The target is a bacterial DNA-directed DNA polymerase.

Target sequence: MKFVAFDIETTGTVAGVDRIVELGGVAFENGQPVGRFSTLVNPMIPIPIGASRVNGITDDMVVGQPTIDKVLPDFAEFCGDLPLVAHNSPFDSQFLTSDIKLFEAPAPRGTVLDTLPVARKVFPGLLNYKLETLINHLAIEKTHFHRAEADAAYCGQLFIKILEKMGGNVGVENILALMGRPEFRFPQIIPSPKQLSLLGL

Starting nanobody, numbered sequentially: QWQLVESGGGLVQAGGSLRLSCTASGFTFSDRTKGWYRQTAGNEREWVAFIFRGGTITYADSVKGRFTISRDNAKNTVYLQMNSLKPEDTAVYYCATRLGPGFLGDKYWGQGTPVTVSS

Modelled complex:
């Protein structure tokens, strides 16, 4: 299966109120990472110290970095129509959806899959299903990358382990059945003439 | 008719530098995601560096810190500055722009420019 694993870092936990400060993605083909996307994002607000302590991203790191409206078109192009994979995907999806709507931005076109509920079913009996716990349990090799890109890569490797554990040719439909939720896709907004001009179209 | 023309390849000793250029004609390059792949003998083409339409840049791990991609939209040109070259960088380097959706979508390719890094 070809797919894009992704992850975000934020100023807090409330989509539409808090802001994205980093966006990472890793494209996988034949079980191997074959492409990467990573950028810090200027949230245009101060980053609360509580968020900085968790993600390591400070105000001085994001000054001069692109705003999310400049990043979303490039991220959408990176993802294309490939399935998207995230750990606890409603969190990331809500933040991205909020900004896609706000800026009338291009969006990834593929179905969003969630490794969290699937991992609970495929690897039962763990203390918790945090990404770090699953990485340790599955002996996934740890690497030193940017925060969101690193977590996206780990999520992608977790998804590969899920596909291996399920055996055979596992498709998107099989993963959706294990998630136990309706299929989610990002909204596809038709930009206004003003927004098309700002995008150089 | 679309055309991508690479230049700047050649023979260089390890530790040296080369600058590749790719100029597009027949279409507007500035509004497209573009960059560089390379191919060693007996292997598939591998991604090296891309610059997305909005300016986001991505590098393969093997070239981070040594290679720099840039563009000149007025000249319809993308560049690859290759520093600290290693024998492992020996390949045919291809300019590419995306045709299909996503990073893994179909590409339009130049003819390639050979780079040889001697030890």
């Amino acid at each position: 299966m070809k797919f894009v694993a992704f992850d975000i870092e934020t100023t807090g936990t409330v989509a539409g109120v808090d802001r994205i400060v980093e966006l990472g993605g890793v494209a996988f083909e034949n079980g191997q990472p074959v492409g990467r996307f990573s950028t810090l994002v200027n949230p245009m607000i101060p980053i609360p110290i509580g968020a900085s302590r968790v993600n390591g991203i400070t105000d001085d790191m994001v000054v001069g970095q692109p705003t999310i409206d400049k990043v979303l078109p490039d991220f959408a192009e990176f993802c294309g129509d490939l399935p998207l994979v995230a750990h606890n995907s409603p969190f990331d999806s809500q933040f991205l959806t909020s900004d896609i709507k706000l800026f009338e931005a291009p969006a990834p076109r593929g179905t969003v899959l969630d490794t969290l509920p699937v991992a609970r079913k495929v690897f039962p009996g763990l203390l918790n299903y945090k990404l770090e716990t699953l990485i340790n349990h599955l002996a996934i090799e740890k690497t030193h990358f940017h925060r969101a890109e690193a977590d996206a890569a780990y999520c992608g490797q977790l998804f590969i382990k899920i596909l291996e554990k399920m055996g055979g040719n596992v498709g998107v439909e099989n993963i959706l059945a294990l998630m136990g939720r309706p299929e989610f896709r990002f909204p596809q907004i038709i930009p206004s003439p003003k927004q098309l001009s700002l995008l150089g179209l | 008719q679309w055309q991508l023309v690479e230049s700047g390849g050649g023979l260089v000793q390890a530790g040296g530098s080369l600058r590749l250029s790719c100029t597009a004609s027949g279409f507007t390059f500035s509004d497209r995601t573009k960059g560089w792949y390379r191919q060693t003998a007996g292997n598939e083409r591998e991604w090296v560096a891309f610059i997305f339409r909005g300016g986001t840049i991505t590098y393969a791990d093997s070239v981070k810190g040594r290679f720099t991609i840039s563009r000149d939209n007025a000249k319809n040109t993308v560049y690859l500055q290759m520093n600290s070259l290693k024998p492992e960088d020996t390949a045919v380097y291809y300019c590419a722009t995306r045709l299909g959706p996503g990073f893994l979508g179909d590409k339009y390719w130049g003819q390639g420019t050979p780079v040889t890094v001697s030890s």

Every structure here is modelled, so read each effect on binding as a prediction, not a measurement.

## Mutant 1: p.Phe52Trp

Q: In the binder's CDR2 loop, Phe52 rests against target Phe37, Asp74, Glu77 and Phe78. What does a larger aromatic do?

A: The mutant comes out ahead in the prediction and becomes the reference. Trp52 meets the same four residues, probably covering them more fully. Nearby, binder Thr58 trades a hydrogen bond for contact with target Phe37.

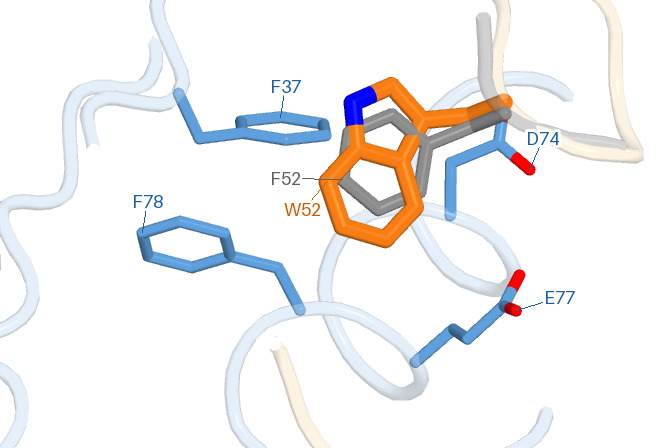
The p.Phe52Trp change, old side chain gray and new orange, with target Phe37, Asp74, Glu77 and Phe78 in blue. Throughout, dashed lines are the polar contacts of just the one model drawn; a bond that most other predictions lack is treated as absent in the text.

## Mutant 2: p.Trp52Ala

Q: What if binder Trp52, lying across those four target residues, shrinks to alanine?

A: This is predicted to be strongly deleterious. No reliable bound arrangement emerges, suggesting that the ring anchors the interface.

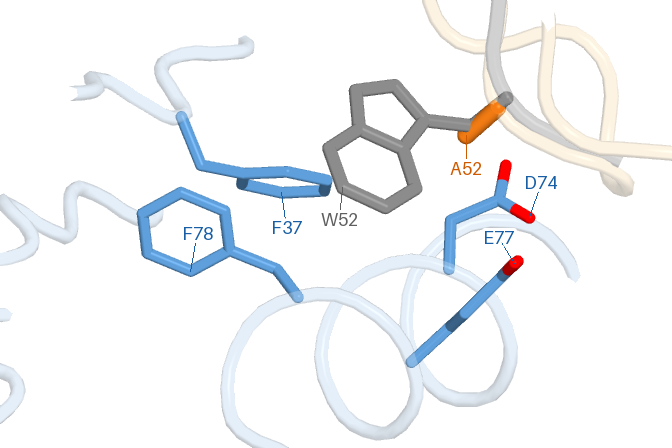
The p.Trp52Ala mutant laid onto the earlier pose, with target Phe37, Asp74, Glu77 and Phe78.

## Mutant 3: p.Arg53His and p.Leu104Arg

Q: Binder Arg53 grazes target Asp74, Glu77 and Leu199, while Leu104 in CDR3 sits against target Lys2, Glu29 and Leu82. How do histidine at 53 and arginine at 104 fare together?

A: They come out far behind in the prediction, with no dependable placement on the target. A positive charge near target Lys2 and Leu82 may be unwelcome, but either change could be responsible.

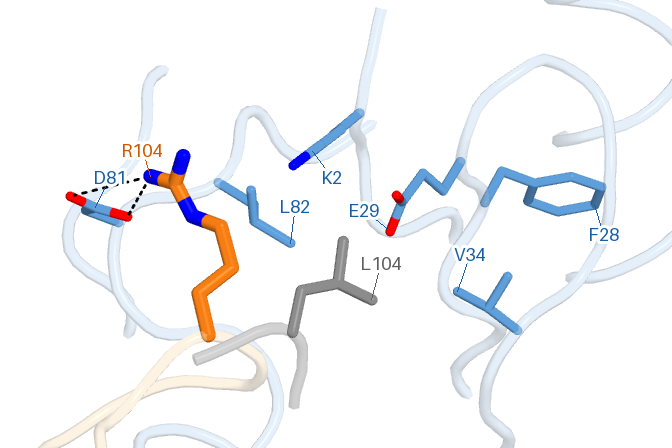
The p.Leu104Arg change among target Lys2, Glu29, Val34 and Leu82.

## Mutant 4: p.Arg98Gly

Q: Arg98 in the binder's CDR3 forms a salt bridge with target Glu77. What follows from removing its side chain?

A: The prediction puts this mutant behind. Gly98 makes no lasting contact with the target, and may also leave the loop more flexible.

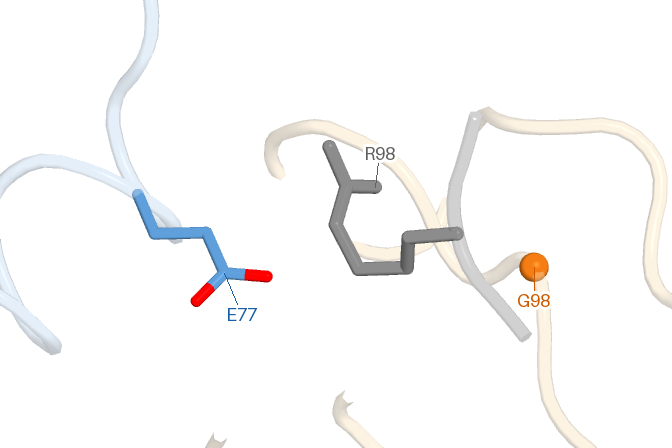
The p.Arg98Gly change beside target Glu77.

## Mutant 5: p.Thr33Glu

Q: Thr33 in the binder's CDR1 hydrogen-bonds to target Glu77. How does glutamate do in its place?

A: It is predicted to be strongly deleterious. Glu33 only brushes Glu77, and the bond disappears. The longer side chain probably fits poorly, and like charges may add repulsion.

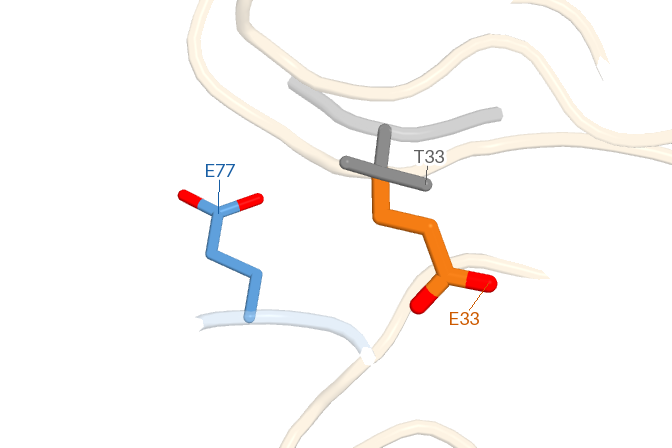
The p.Thr33Glu change with target Glu77.

## Mutant 6: p.Asp31Thr and p.Gly54Ala

Q: Binder Asp31 in CDR1 has no stable target partner, and Gly54 in CDR2 hydrogen-bonds through its backbone to target Asp74. What happens with threonine at 31 and alanine at 54?

A: The pair is predicted to be beneficial, and both changes enter the reference. Thr31 touches target Gly200, while Ala54 keeps the backbone bond and reaches target Leu198. Binder Arg53 also settles against target Leu199 and bonds to Asp74. The extra packing plausibly helps, though neither change can be credited alone.

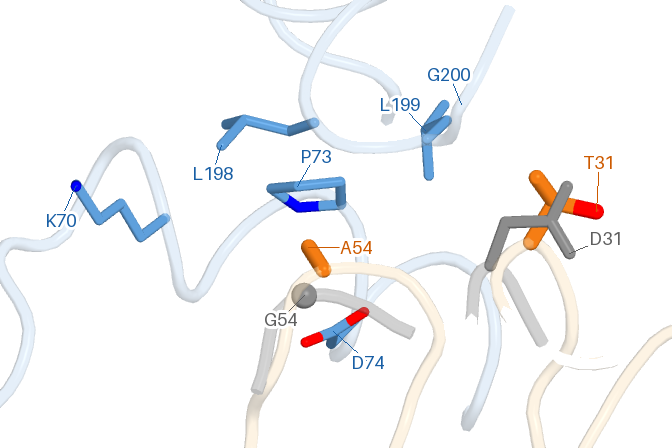
The p.Gly54Ala and p.Asp31Thr changes with target Asp74, Leu198, Leu199 and Gly200.

## Mutant 7: p.Arg53Lys

Q: Binder Arg53 now lies against target Glu77 and Leu199, hydrogen-bonding to the Leu199 backbone and, through its own backbone, to Asp74. How does lysine, also positive, compare?

A: Lysine comes out behind in the prediction. It makes a salt bridge with target Glu77 but lets go of Leu199, and binder Thr31 and Ala54 lose their packing. Charge alone apparently cannot replace arginine's reach and shape.

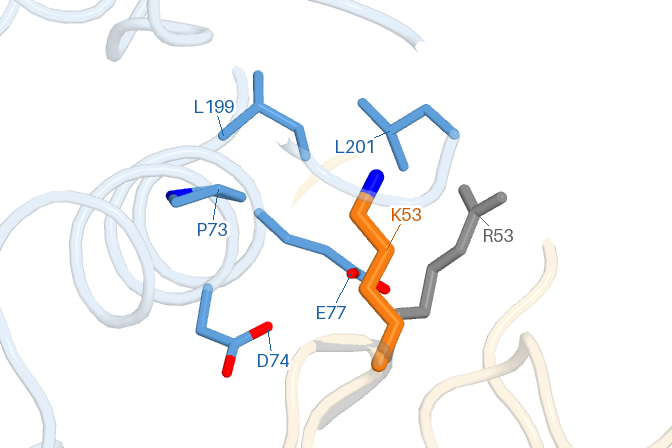
The p.Arg53Lys change near target Asp74, Glu77 and Leu199.

## Mutant 8: p.Trp52Phe

Q: Binder Trp52 still covers target Phe37, Asp74, Glu77 and Phe78. With Thr31 and Ala54 present, what does returning to phenylalanine do?

A: The reversal is predicted to be strongly deleterious. Phe52 keeps the same partners, but binder Ala54 leaves target Leu198, binder Thr58 leaves Phe37, and binder Arg53 loses its bond to Asp74. The larger ring seems to help position its neighbours.

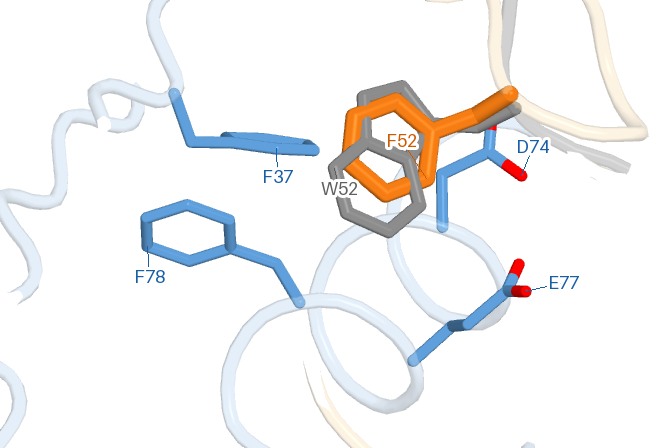
The p.Trp52Phe change against target Phe37, Asp74, Glu77 and Phe78.

## Mutant 9: p.Thr33Gln

Q: The reference retains the hydrogen bond from binder Thr33 to target Glu77. What about uncharged glutamine here?

A: It comes out far behind in the prediction. Like glutamate, Gln33 hardly meets Glu77, so repulsion cannot be the whole explanation. Threonine's short reach probably places its hydroxyl just where the bond needs it.

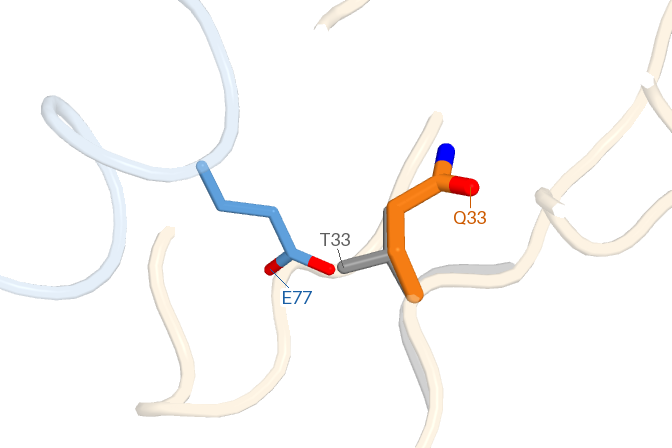
The p.Thr33Gln change next to target Glu77.

## Mutant 10: p.Thr58Gln

Q: Thr58 in the binder's CDR2 leans on target Phe37, in a strand. What does a longer polar side chain bring?

A: A strongly deleterious effect is predicted. Gln58 keeps Phe37 and adds packing and a hydrogen bond to the backbone of target Ser38. Elsewhere, binder Trp47 loses target Gly35, binder Arg53 loses its bond to Leu199, and binder Lys64 loses a salt bridge with Glu149. The local gain may come at the cost of the wider fit.

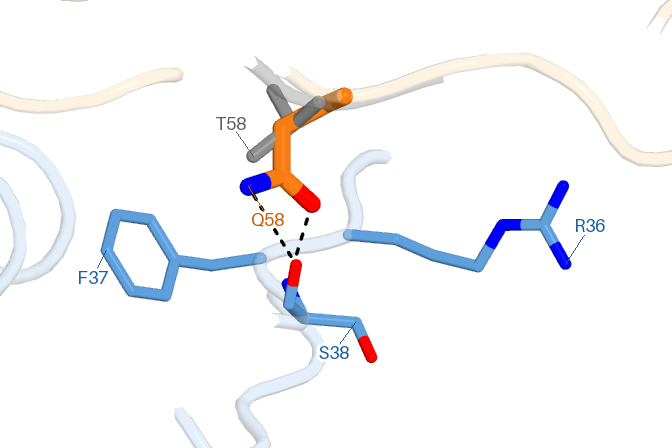
The p.Thr58Gln change along target Arg36, Phe37 and Ser38.

## Mutant 11: p.Arg53Trp

Q: Binder Arg53 spans target Asp74, Glu77 and Leu199. How does tryptophan fare there?

A: In the prediction, it falls far behind. Trp53 hydrogen-bonds to target Pro73, Asp74 and Glu77, but the binder's contacts with Leu198, Leu199 and Gly200 vanish. More bonds to one helix apparently do not repay that loss.

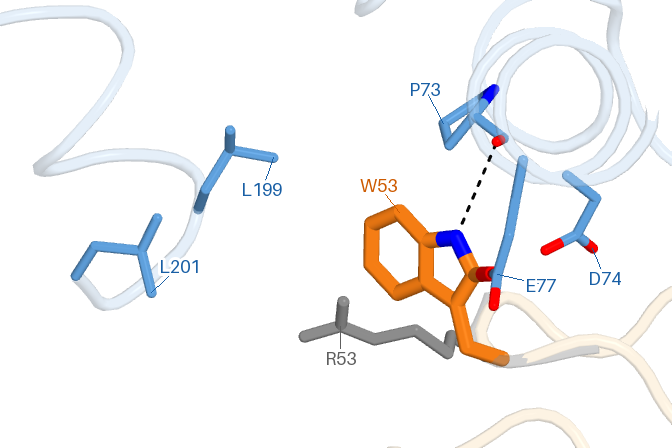
The p.Arg53Trp change with target Pro73, Asp74, Glu77 and Leu199.

## Mutant 12: p.Leu104Val

Q: Binder Leu104 nestles among target Lys2, Glu29 and Leu82. What is the effect of valine, another hydrophobic residue?

A: The change is predicted to be strongly deleterious. Val104 only skims those residues and target Val34. One carbon shorter, it probably cannot fill the site.

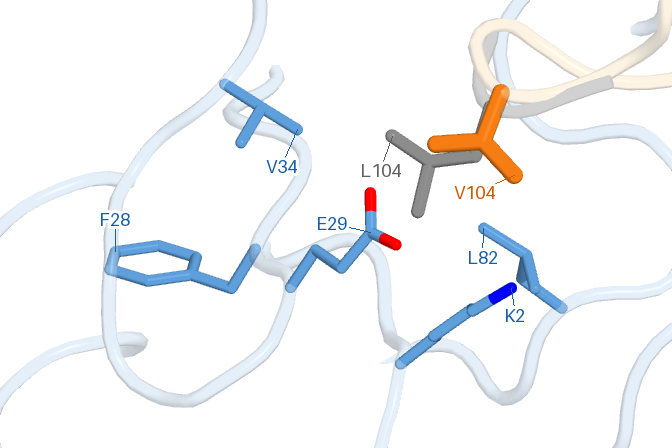
The p.Leu104Val change among target Lys2, Glu29, Val34 and Leu82.

## Mutant 13: p.Gly102Tyr

Q: Gly102 in the binder's CDR3 shares a backbone-to-backbone hydrogen bond with target Glu77. What happens when it becomes tyrosine?

A: This mutant comes out far behind in the prediction. Tyr102 contacts target Gly80 and hydrogen-bonds to Arg109, but the backbone bond goes, as does the packing of binder Thr31 and Ala54. Accommodating the ring may shift the binder.

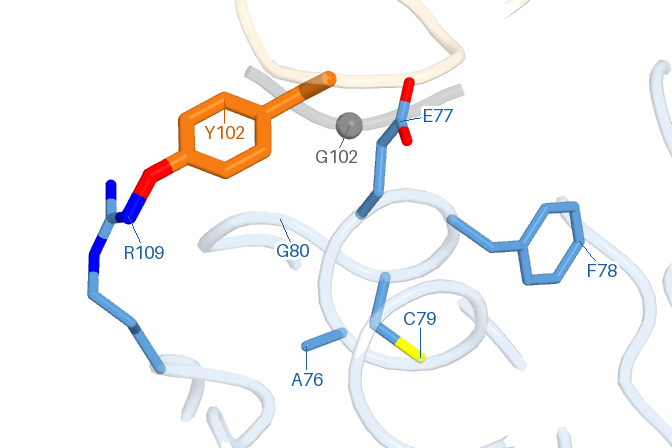
The p.Gly102Tyr change near target Glu77, Gly80 and Arg109.

## Mutant 14: p.Arg98His and p.Phe103Met

Q: Binder Arg98 touches and pairs with target Glu77. Phe103, also in CDR3, covers target Ala27, Val34, Gly35 and Phe78, with a backbone bond to the last. What do histidine at 98 and methionine at 103 do?

A: Together they are predicted to be deleterious. His98 replaces the packing and salt bridge with a hydrogen bond, and Met103 keeps every partner except Val34. Reduced packing at either position could explain the result.

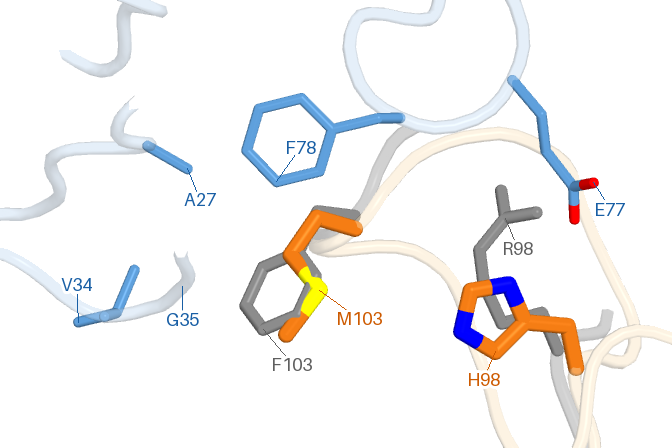
The p.Phe103Met and p.Arg98His changes with target Ala27, Val34, Gly35, Glu77 and Phe78.

## Mutant 15: p.Arg53Pro

Q: Binder Arg53 meets target Asp74 through its backbone and also touches Glu77 and Leu199. How does rigid proline compare?

A: Proline comes out behind in the prediction. Only the Glu77 contact survives, and binder Thr33 loses its hydrogen bond. As with lysine and tryptophan, the binder gives up target Leu198 through Gly200, a likely shared cause.

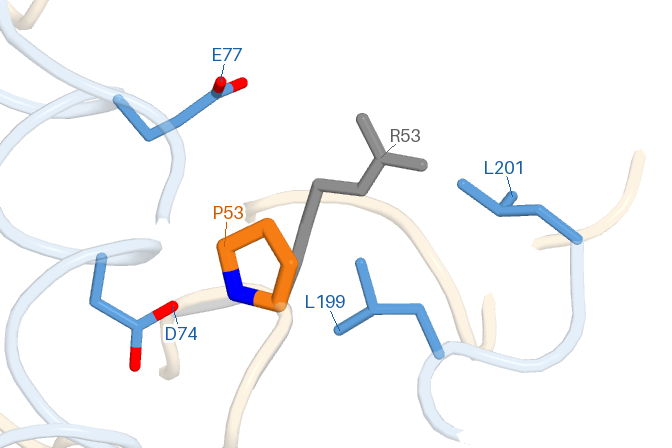
The p.Arg53Pro change beside target Asp74, Glu77 and Leu199.

## Mutant 16: p.Arg98Leu

Q: Binder Arg98 both rests on target Glu77 and forms a salt bridge with it. What does nonpolar leucine do?

A: It is predicted to be beneficial and joins the reference. Leu98 stays against Glu77, and binder Arg53 takes over the salt bridge, although its hydrogen bond to target Leu199 and that of binder Gly102 to Glu77 are lost. Since neither glycine nor histidine keeps this packing, position 98 seems to need a snug fit more than a charge.

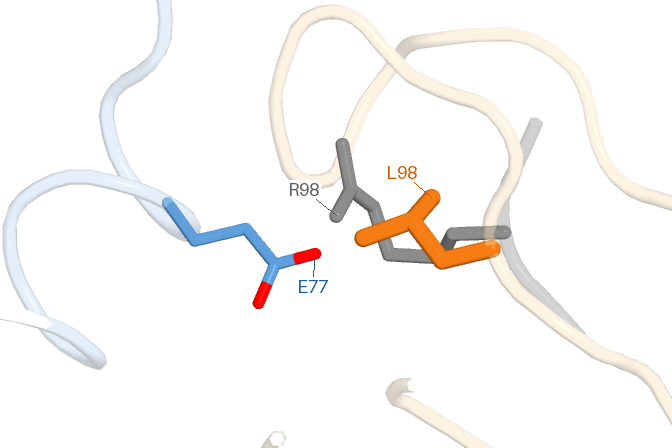
The p.Arg98Leu change against target Glu77.

## What the predictions favor

The best design overall is mutant 16, carrying p.Asp31Thr, p.Phe52Trp, p.Gly54Ala and p.Arg98Leu. It comes out far ahead of the start in the prediction, with a confidently modelled interface.

Final sequence: QWQLVESGGGLVQAGGSLRLSCTASGFTFSTRTKGWYRQTAGNEREWVAFIWRAGTITYADSVKGRFTISRDNAKNTVYLQMNSLKPEDTAVYYCATLLGPGFLGDKYWGQGTPVTVSS

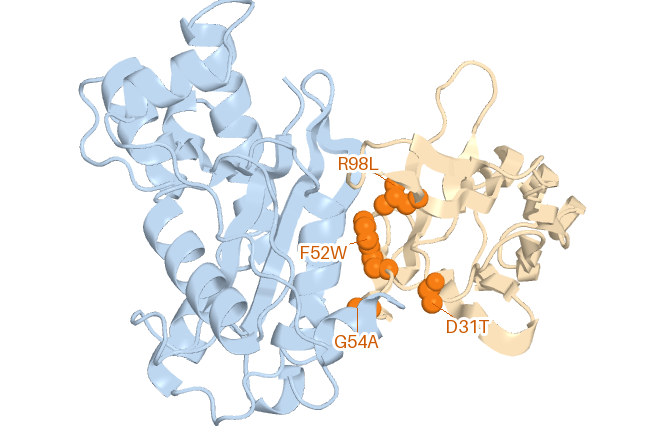
The whole final complex, target pale blue and binder pale orange, with side chains that differ from the start as orange spheres.

The predictions favor a large aromatic, tryptophan, at binder position 52, over target Phe37, Asp74, Glu77 and Phe78. Around it, the backbone of binder residues 53 to 56 hydrogen-bonds to Asp74. Target Glu77 is best served by three binder residues: a short hydroxyl donor at 33, leucine at 98, and arginine at 53, which also reaches Leu199. Binder Thr31 and Ala54, favored as a pair, extend the interface to target Gly200 and Leu198.

In CDR3, the preferred design keeps sizeable hydrophobic side chains, with Phe103 on target Ala27, Val34, Gly35 and Phe78, and Leu104 on target Lys2, Ala27 and Leu82.

The predictions argue against shrinking binder positions 52 or 104, stripping the side chain from 98, lengthening 33 or 58, replacing Arg53, or putting a bulky ring at 102. A new hydrogen bond or salt bridge is no sure gain when established packing is lost elsewhere.